The target was a nitrogen-fixing NifU domain protein from Pseudomonadota, or possibly one domain of it.

Target sequence: MPGCELRADMFNEIIVKNFSDPAFASELDEATASIEIGNPVCGDRIRVQLDVTDGLIKRARYQAWGCATSLATGNVFCACIDGKPLSVVLDTSNDDIETMLGELEPSQHHCLEMLRALFQWLKQIHAPAK

Starting nanobody, numbered sequentially along the chain: QVQLVESGGGLVQAGGSLRLSCAVSGRIFEVYEMGWFRQAPGKEREFVAGIYWFLPSTYVADSAKGRFTISRDNAKNSVYLQMDSLKPEDTALYYCAASTFVWLGSPFLEEDAYYWGQGTQVTVSS

In silico complex, binder last:
């Protein structure tokens, strides 16, 4: 009788694809940059590790603890930036970021906030200076 | 290893102002969130204000809203707490704290603070 226990209208196709087959979900042995961010209300966390050499993101990997949307968010982020020049990914517009996770329910908007923070973090890496 | 050194504490009369500074040194690229906590005699240490190094948001505890402002100067690797309209109830040892973990949408928890300064005393006389 459970039929549709998984509510398809709560998880869009981008989220489902990225949490079901998260190609970038692993640890990175020799990361040159790393961040862990979380949402204190739900306790969801995403840790991203990068291997950045000569302005190139050679590899991006992540770990996530939390809901399916959080697992998908890390994978979407890493898929966007893996193998690309840092300068190219820094040109990602706010409008592009807003759509990367598809149409989200209000309860999922914390993942968009985590995604925005990850892109802001990249700006800090690009200009390490010290 | 990150080192935090507070300064700017002292004795001030009620209604006065002080500016606390926290100088950050060492592996500063590992620190993403900074904050001020305070502990009055006989009380638990409490959050006062918090700021991110790379996000625009700041947080101020309800007891200090409208009177305290947290700010940063990334070029000087420093965080500041401007304290105005000081009250005797603000008398406490003020600590600078830093986290290697980022809590979005709220201040980081005391238990997640990874680095602490020695504290600077603020005494507000009536």
């Amino acid at each position: 009788m459970p039929g549709c226990e998984l509510r398809a209208d709560m998880f869009n196709e981008i989220i489902v694809k990225n949490f079901s087959d998260p190609a970038f979900a692993s640890e990175l042995d020799e990361a040159t940059a790393s961040i862990e961010i979380g949402n204190p209300v739900c306790g969801d966390r995403i840790r991203v590790q990068l291997d950045v050499t000569d302005g190139l993101i050679k590899r991006a990997r992540y770990q996530a603890w939390g809901c399916a949307t959080s697992l998908a968010t890390g994978n979407v982020f890493c898929a966007c930036i893996d193998g690309k020049p840092l300068s190219v990914v820094l040109d990602t517009s706010n409008d592009d970021i807003e759509t990367m996770l598809g149409e989200l329910e209000p309860s999922q908007h914390h993942c968009l906030e985590m995604l925005r923070a990850l892109f802001q973090w990249l700006k800090q890496i690009h200009a390490p200076a010290k | 290893q990150v080192q935090l050194v507070e300064s700017g504490g002292g004795l001030v009369q009620a209604g006065g102002s002080l500016r606390l500074s926290c100088a950050v040194s060492g592996r500063i690229f590992e620190v993403y969130e900074m904050g001020w906590f305070r502990q009055a005699p006989g009380k638990e240490r409490e959050f006062v204000a918090g700021i991110y190094w790379f996000l625009p948001s700041t947080y101020v505890a309800d007891s200090a809203k409208g009177r305290f402002t947290i700010s940063r100067d990334n070029a000087k690797n420093s965080v500041y707490l401007q304290m105005d309209s000081l009250k005797p109830e603000d008398t406490a040892l003020y600590y600078c704290a830093a986290s290697t973990f980022v809590w979005l949408g709220s201040p980081f928890l005391e238990e997640d603070a990874y680095y602490w300064g020695q504290g600077t005393q603020v005494t507000v006389s009536s």

Every structure and outcome here reflects how a predictive model saw the interface, and none was measured in a laboratory.

The first variant of the nanobody put asparagine in place of Tyr32 in CDR1 and arginine in place of Phe101 in CDR3. Tyr32 had hydrogen-bonded to the target's Ser34 backbone and Trp121 and packed against Ile35 and Trp121, while Phe101 lay over target Glu36, Ile37, Gly38 and Arg45. The modelled interface improved greatly, making this the parent for subsequent variants. Asn32 kept both hydrogen bonds, and Arg101 formed a salt bridge with Glu36 despite the like charge of Arg45 nearby. The binder's Phe29 also reached target Thr32 and Ala33, and its Trp53 reached Gln124. The charge pairing plausibly helped, though the two substitutions' effects could not be separated.

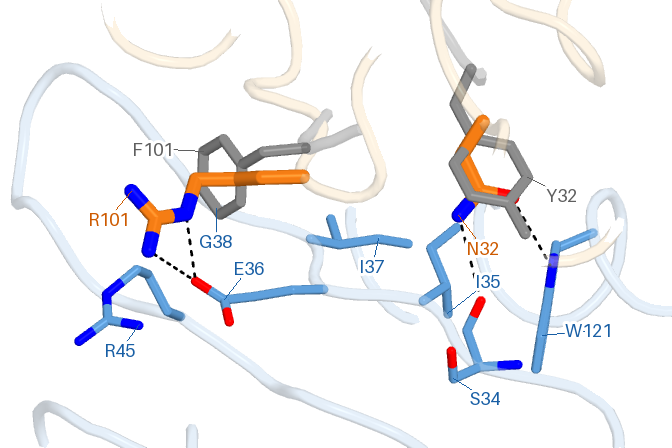
Asn32 and Arg101 near target Ser34, Glu36, Arg45 and Trp121, with old side chains gray, new ones orange and target residues blue. Here and below, any dashes link polar atoms that lie close in one sampled model; the text follows the consensus of the predictions, so the two can differ.

Next came isoleucine in place of Asn32 and asparagine in place of Arg101, the residues bonded to target Trp121 and Glu36. This variant came out far behind in the prediction, with no reliable binding arrangement. Isoleucine has no side-chain hydrogen-bonding group and asparagine has no charge, so either loss could have mattered.

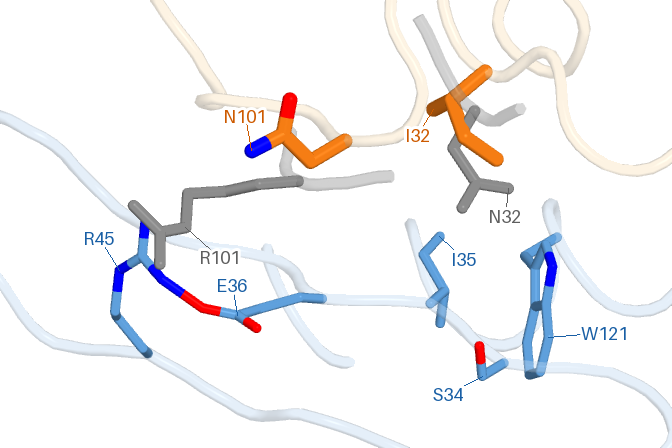
Ile32 and Asn101 with target Ser34, Glu36 and Trp121.

Glycine in place of Trp103 removed a CDR3 ring that had covered target Gly38, Asn39, Pro40 and Arg45. The substitution was predicted to be severely damaging, and the nanobody could no longer be placed with confidence. A broad ring probably suits this stretch, where glycine and proline offer surface to stack against.

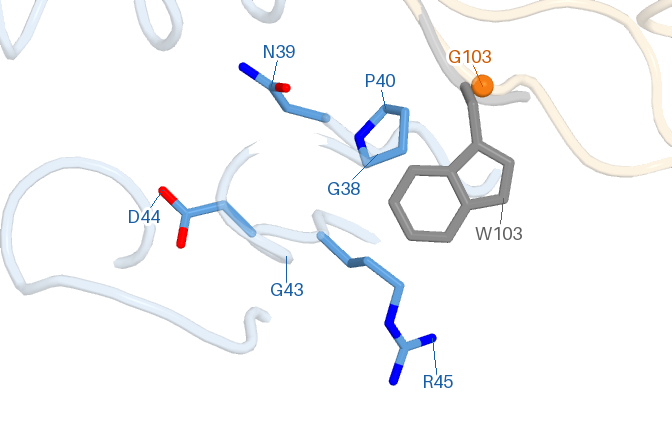
Gly103 with target Gly38, Asn39, Pro40 and Arg45.

Another variant combined aspartate in place of the same Trp103 with arginine in place of Val102, whose backbone bonded to that of target Glu36 and Gly38. The modelled interface deteriorated drastically, leaving the binding geometry uncertain. Losing the ring may have sufficed, so this said little about arginine at 102.

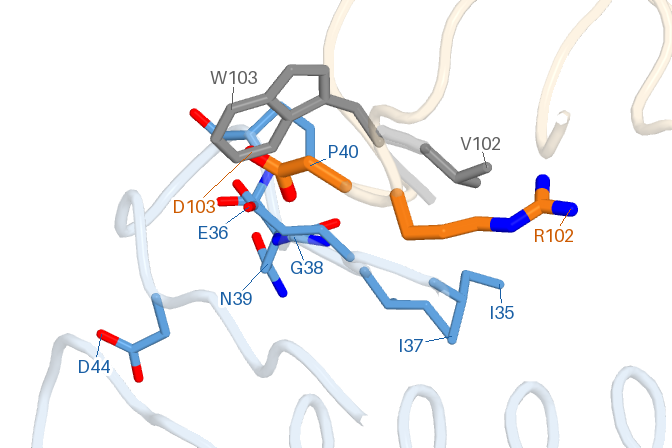
Arg102 and Asp103, laid onto the parent's pose, with target Glu36, Gly38 and Pro40.

Histidine was then tried in place of Arg101, the salt-bridge partner of target Glu36. It fell far behind in the prediction and gave no dependable model of the complex. Shorter and mostly uncharged, histidine probably could not sustain that pairing.

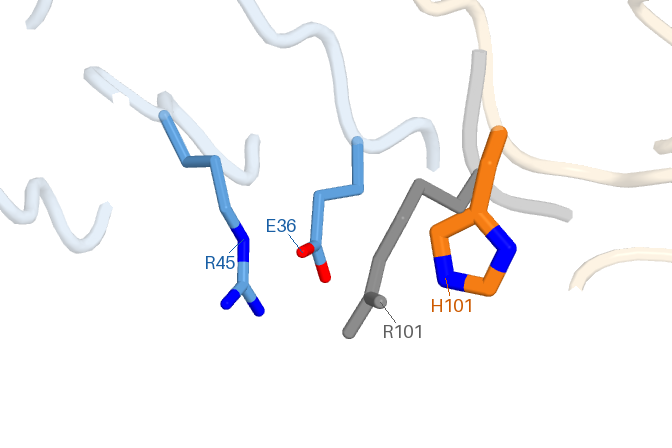
His101 with target Glu36 and Arg45.

In CDR2, histidine went in place of Trp53, which had rested on Gln124 in a target helix. The change was predicted to be damaging. His53 only grazed Gln124, and its smaller, more polar ring may have covered this edge of the site less well.

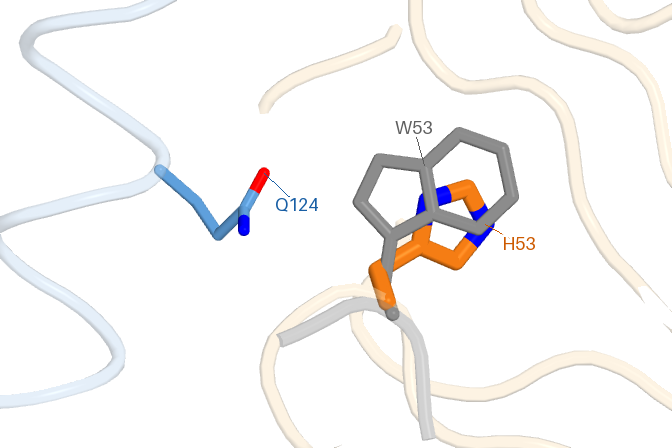
His53 with target Gln124.

Isoleucine was introduced in place of both Phe54 and Leu104. Phe54 had packed against target Ile35, Ala117, Gln120 and Trp121, and Leu104 against Ile37, Glu113, Met114 and Ala117, with a backbone bond to Gly38. The variant came out far behind in the prediction. Ile104 kept those contacts, but Ile54 lost Ala117 and Gln120, and the binder's Leu55, Asn74 and Ser106 lost contacts too. This suggested that isoleucine underfilled the space at 54, without clearing the other substitution.

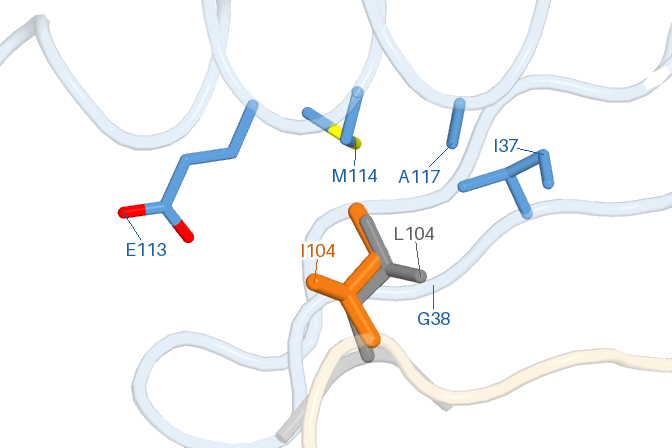
Ile104 with target Ile37, Gly38, Glu113, Met114 and Ala117.

Alanine in place of Leu55 shortened a CDR2 side chain that leaned on target Gln120. The modelled interface deteriorated. Ala55 made no consistent contact, and the binder's Trp53 came away from Gln124, so leucine's reach may have steadied the loop against the helix.

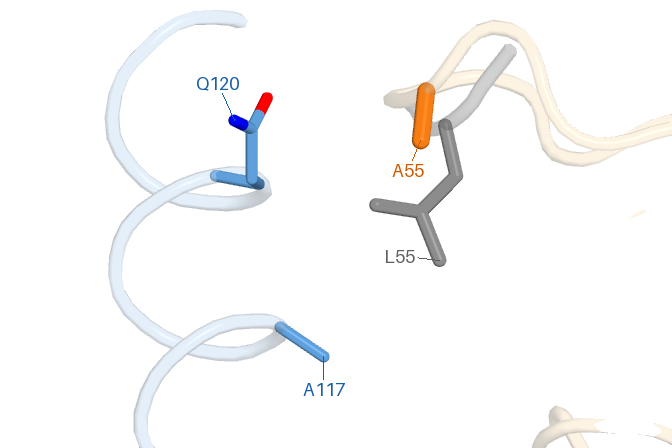
Ala55 with target Ala117 and Gln120.

Glutamate in place of Trp53 and glutamine in place of Leu55 altered the residues lying on target Gln124 and Gln120. The pair was predicted to be damaging. The backbone of Glu53 hydrogen-bonded to Gln124, but Gln55 scarcely met Gln120, and the binder's Asn74 lost its bond to Gln124. Even beside glutamines, nonpolar packing seemed more useful than polar side chains.

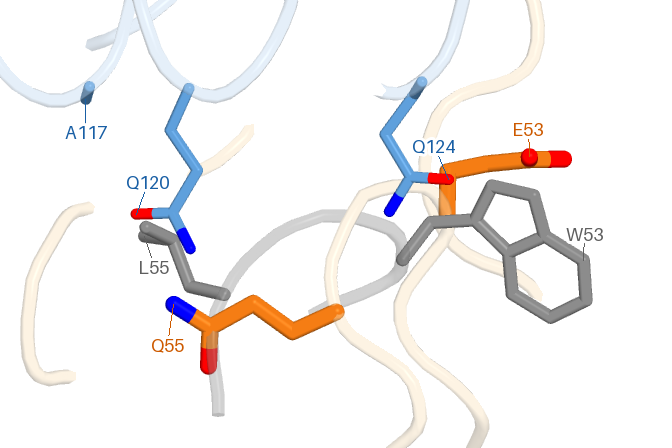
Glu53 and Gln55 with target Gln120 and Gln124.

Tyrosine went in place of Thr100, a CDR3 residue in only faint contact with target Ser34, Ile35 and Glu36. The substitution was predicted to be tolerated, with no clear gain, and the parent was retained. Tyr100 packed against Glu36, suggesting that there was room for bulk but little reward for it.

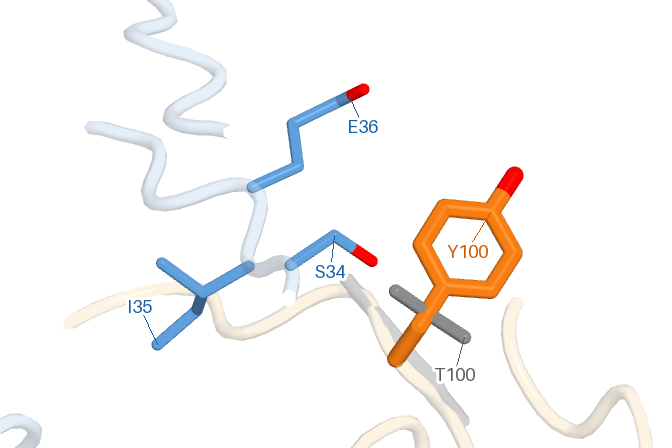
Tyr100 with target Ser34, Ile35 and Glu36.

Glutamine in place of Asn32 and isoleucine in place of Arg101 revisited the partners of target Trp121 and Glu36. The modelled interface deteriorated sharply. Gln32 kept the bond to the Ser34 backbone but not to Trp121, and Ile101 touched Glu36 without a salt bridge. The binder's Phe29 and Trp53 also lost their packing. Both amide length and charge may have counted.

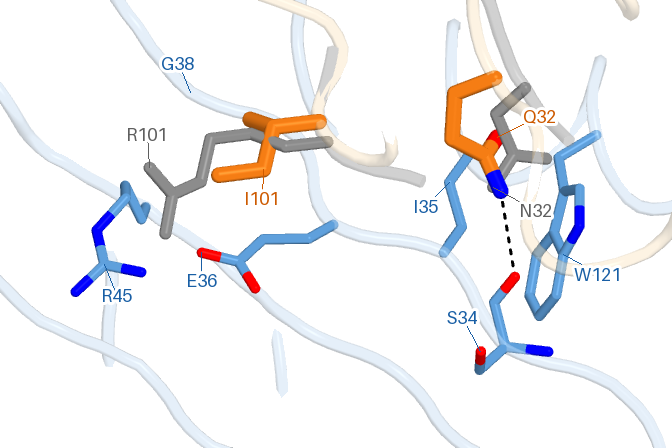
Gln32 and Ile101 with target Ser34, Glu36 and Trp121.

Phenylalanine was tested in place of Leu55, the residue against target Gln120. In the prediction it came out far behind. Phe55 added contact with target Ala117, but the binder's Asn32 lost its bond to Trp121, Trp53 left Gln124 and Phe54 left Ile35. The larger ring apparently won its contact by displacing its neighbors.

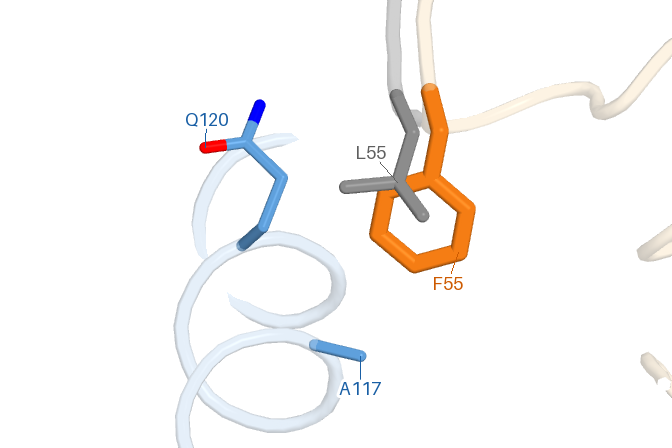
Phe55 with target Ala117 and Gln120.

Asparagine in place of Thr100 changed the residue that brushed the target strand from Ser34 to Glu36. It was predicted to be advantageous, and this variant became the parent. Asn100 hydrogen-bonded to both the backbone and side chain of Ser34 and packed against Ile35. A compact amide probably matched the strand's exposed polar groups better than threonine or tyrosine had.

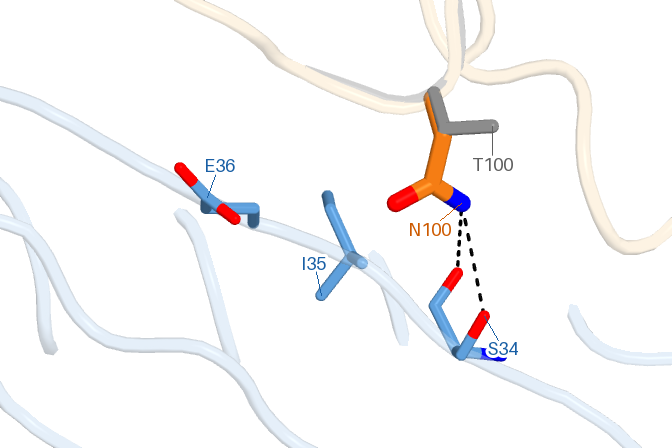
Asn100 with target Ser34, Ile35 and Glu36.

Proline in place of Phe29, which lay on target Ala33, was paired with glutamate in place of Leu55, which lay on Gln120. This variant came out behind in the prediction. Pro29 still met Ala33, whereas Glu55 hardly reached Gln120. Weaker packing at 55 was a plausible cause, although proline may also have constrained CDR1.

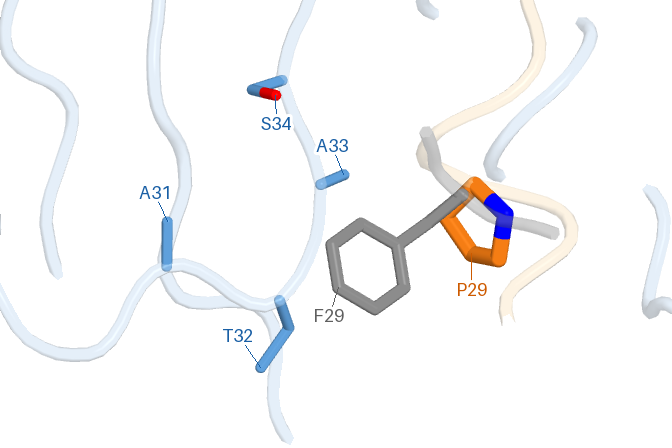
Pro29 with target Ala31, Thr32, Ala33 and Ser34.

Aspartate went in place of Phe54, then in contact with target Ile35, Ala117, Gln120, Trp121 and Gln124. The predicted damage was severe. Asp54 retained only Trp121. The binder's Asn32 traded its Trp121 bond for one to the Glu36 backbone, and Asn100 lost both bonds to Ser34. A small charged group was probably a poor fit for this largely nonpolar hollow between strand and helix.

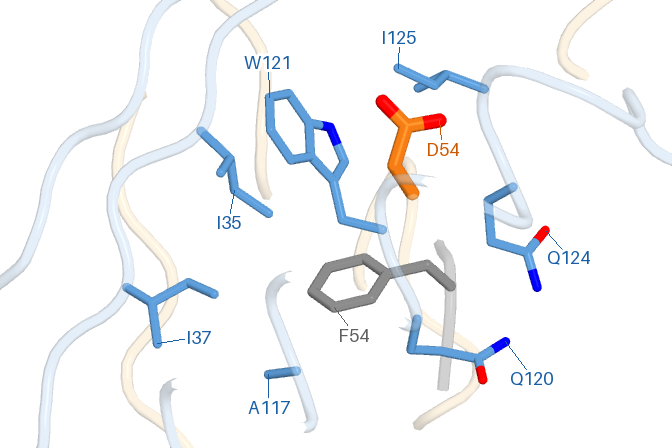
Asp54 with target Ile35, Ala117, Gln120 and Trp121.

Methionine in place of Leu104 altered the side chain nestled among target Ile37, Glu113, Met114 and Ala117. The modelled interface deteriorated. Met104 kept the backbone bond to Gly38 but lost Glu113 and Met114, and the binder's Asn100 lost its bond to the Ser34 backbone. Leucine's shape seemed to matter as well as its hydrophobicity.

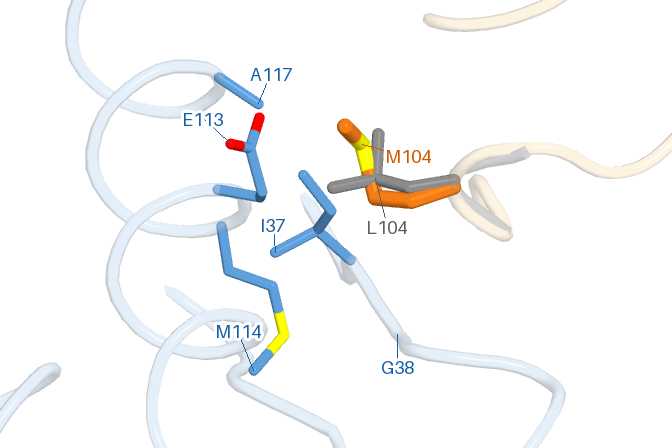
Met104 with target Ile37, Glu113, Met114 and Ala117.

Leucine was put in place of both Trp53, by now only skimming target Gln124, and Phe108, a CDR3 residue with no stable target contact. The variant came out ahead in the prediction and became the parent. Leu53 still just skimmed Gln124 and Leu108 made no lasting contact, so the contacts did not explain the gain, and neither substitution could be credited alone.

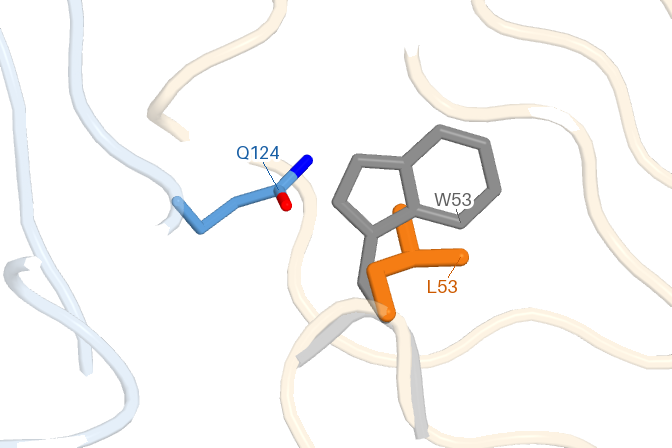
Leu53 with target Gln124.

Leucine in place of Phe54 and phenylalanine in place of Leu55 swapped two neighbors, the first packed against target Ile35, Ile37, Ala117, Gln120 and Trp121, the second against Gln120. The modelled interface deteriorated greatly. Leu54 gained a backbone bond to Gln120 but lost Ile37 and Ala117, while Phe55 reached Ala117. The binder's Asn32 lost its bond to Trp121, and Phe29 lost its backbone bond to Ser34 and its packing against Ile125. The ring evidently fitted better at 54 than at 55.

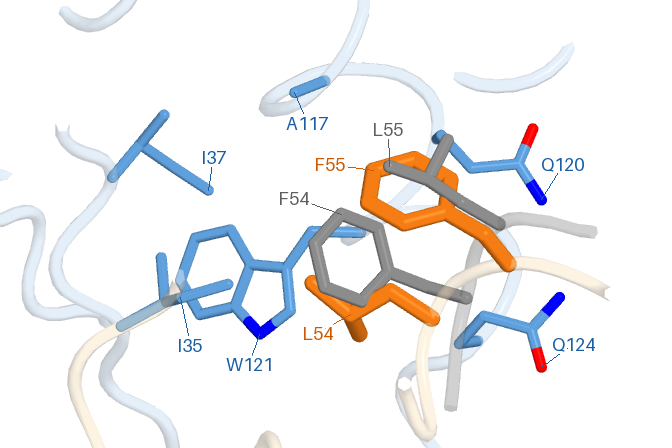
Leu54 and Phe55 with target Ile35, Ala117, Gln120 and Trp121.

The best design carried Asn32, Leu53, Asn100, Arg101 and Leu108. It came out far ahead of the starting nanobody in the prediction, with a confidently modelled interface.

Final sequence: QVQLVESGGGLVQAGGSLRLSCAVSGRIFEVNEMGWFRQAPGKEREFVAGIYLFLPSTYVADSAKGRFTISRDNAKNSVYLQMDSLKPEDTALYYCAASNRVWLGSPLLEEDAYYWGQGTQVTVSS

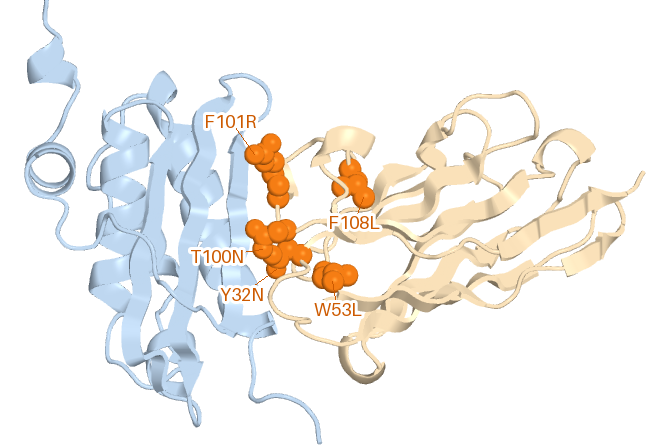
The final complex, with the target pale blue, the binder pale orange and the side chains that differ from the start as orange spheres.

Overall, the predictions favored a binder that hydrogen-bonded along the target strand from Ser34 to Gly38 and filled the nonpolar surface between it and the adjacent helix. Along the strand, that meant backbone bonds from binder positions 29, 102 and 104, short amides at 32 and 100, arginine at 101 facing target Glu36, and a broad ring at 103 over target Gly38 to Pro40. Toward the helix, it meant phenylalanine at 54 against target Ile35 and Trp121, and leucines at 55 and 104 against target Gln120 and Met114. The predictions disfavored removing the charge at 101 or the rings at 54 and 103, making 55 smaller, bulkier or polar, and reshaping 104. An added contact was no advantage when it came at the cost of neighboring packing and hydrogen bonds.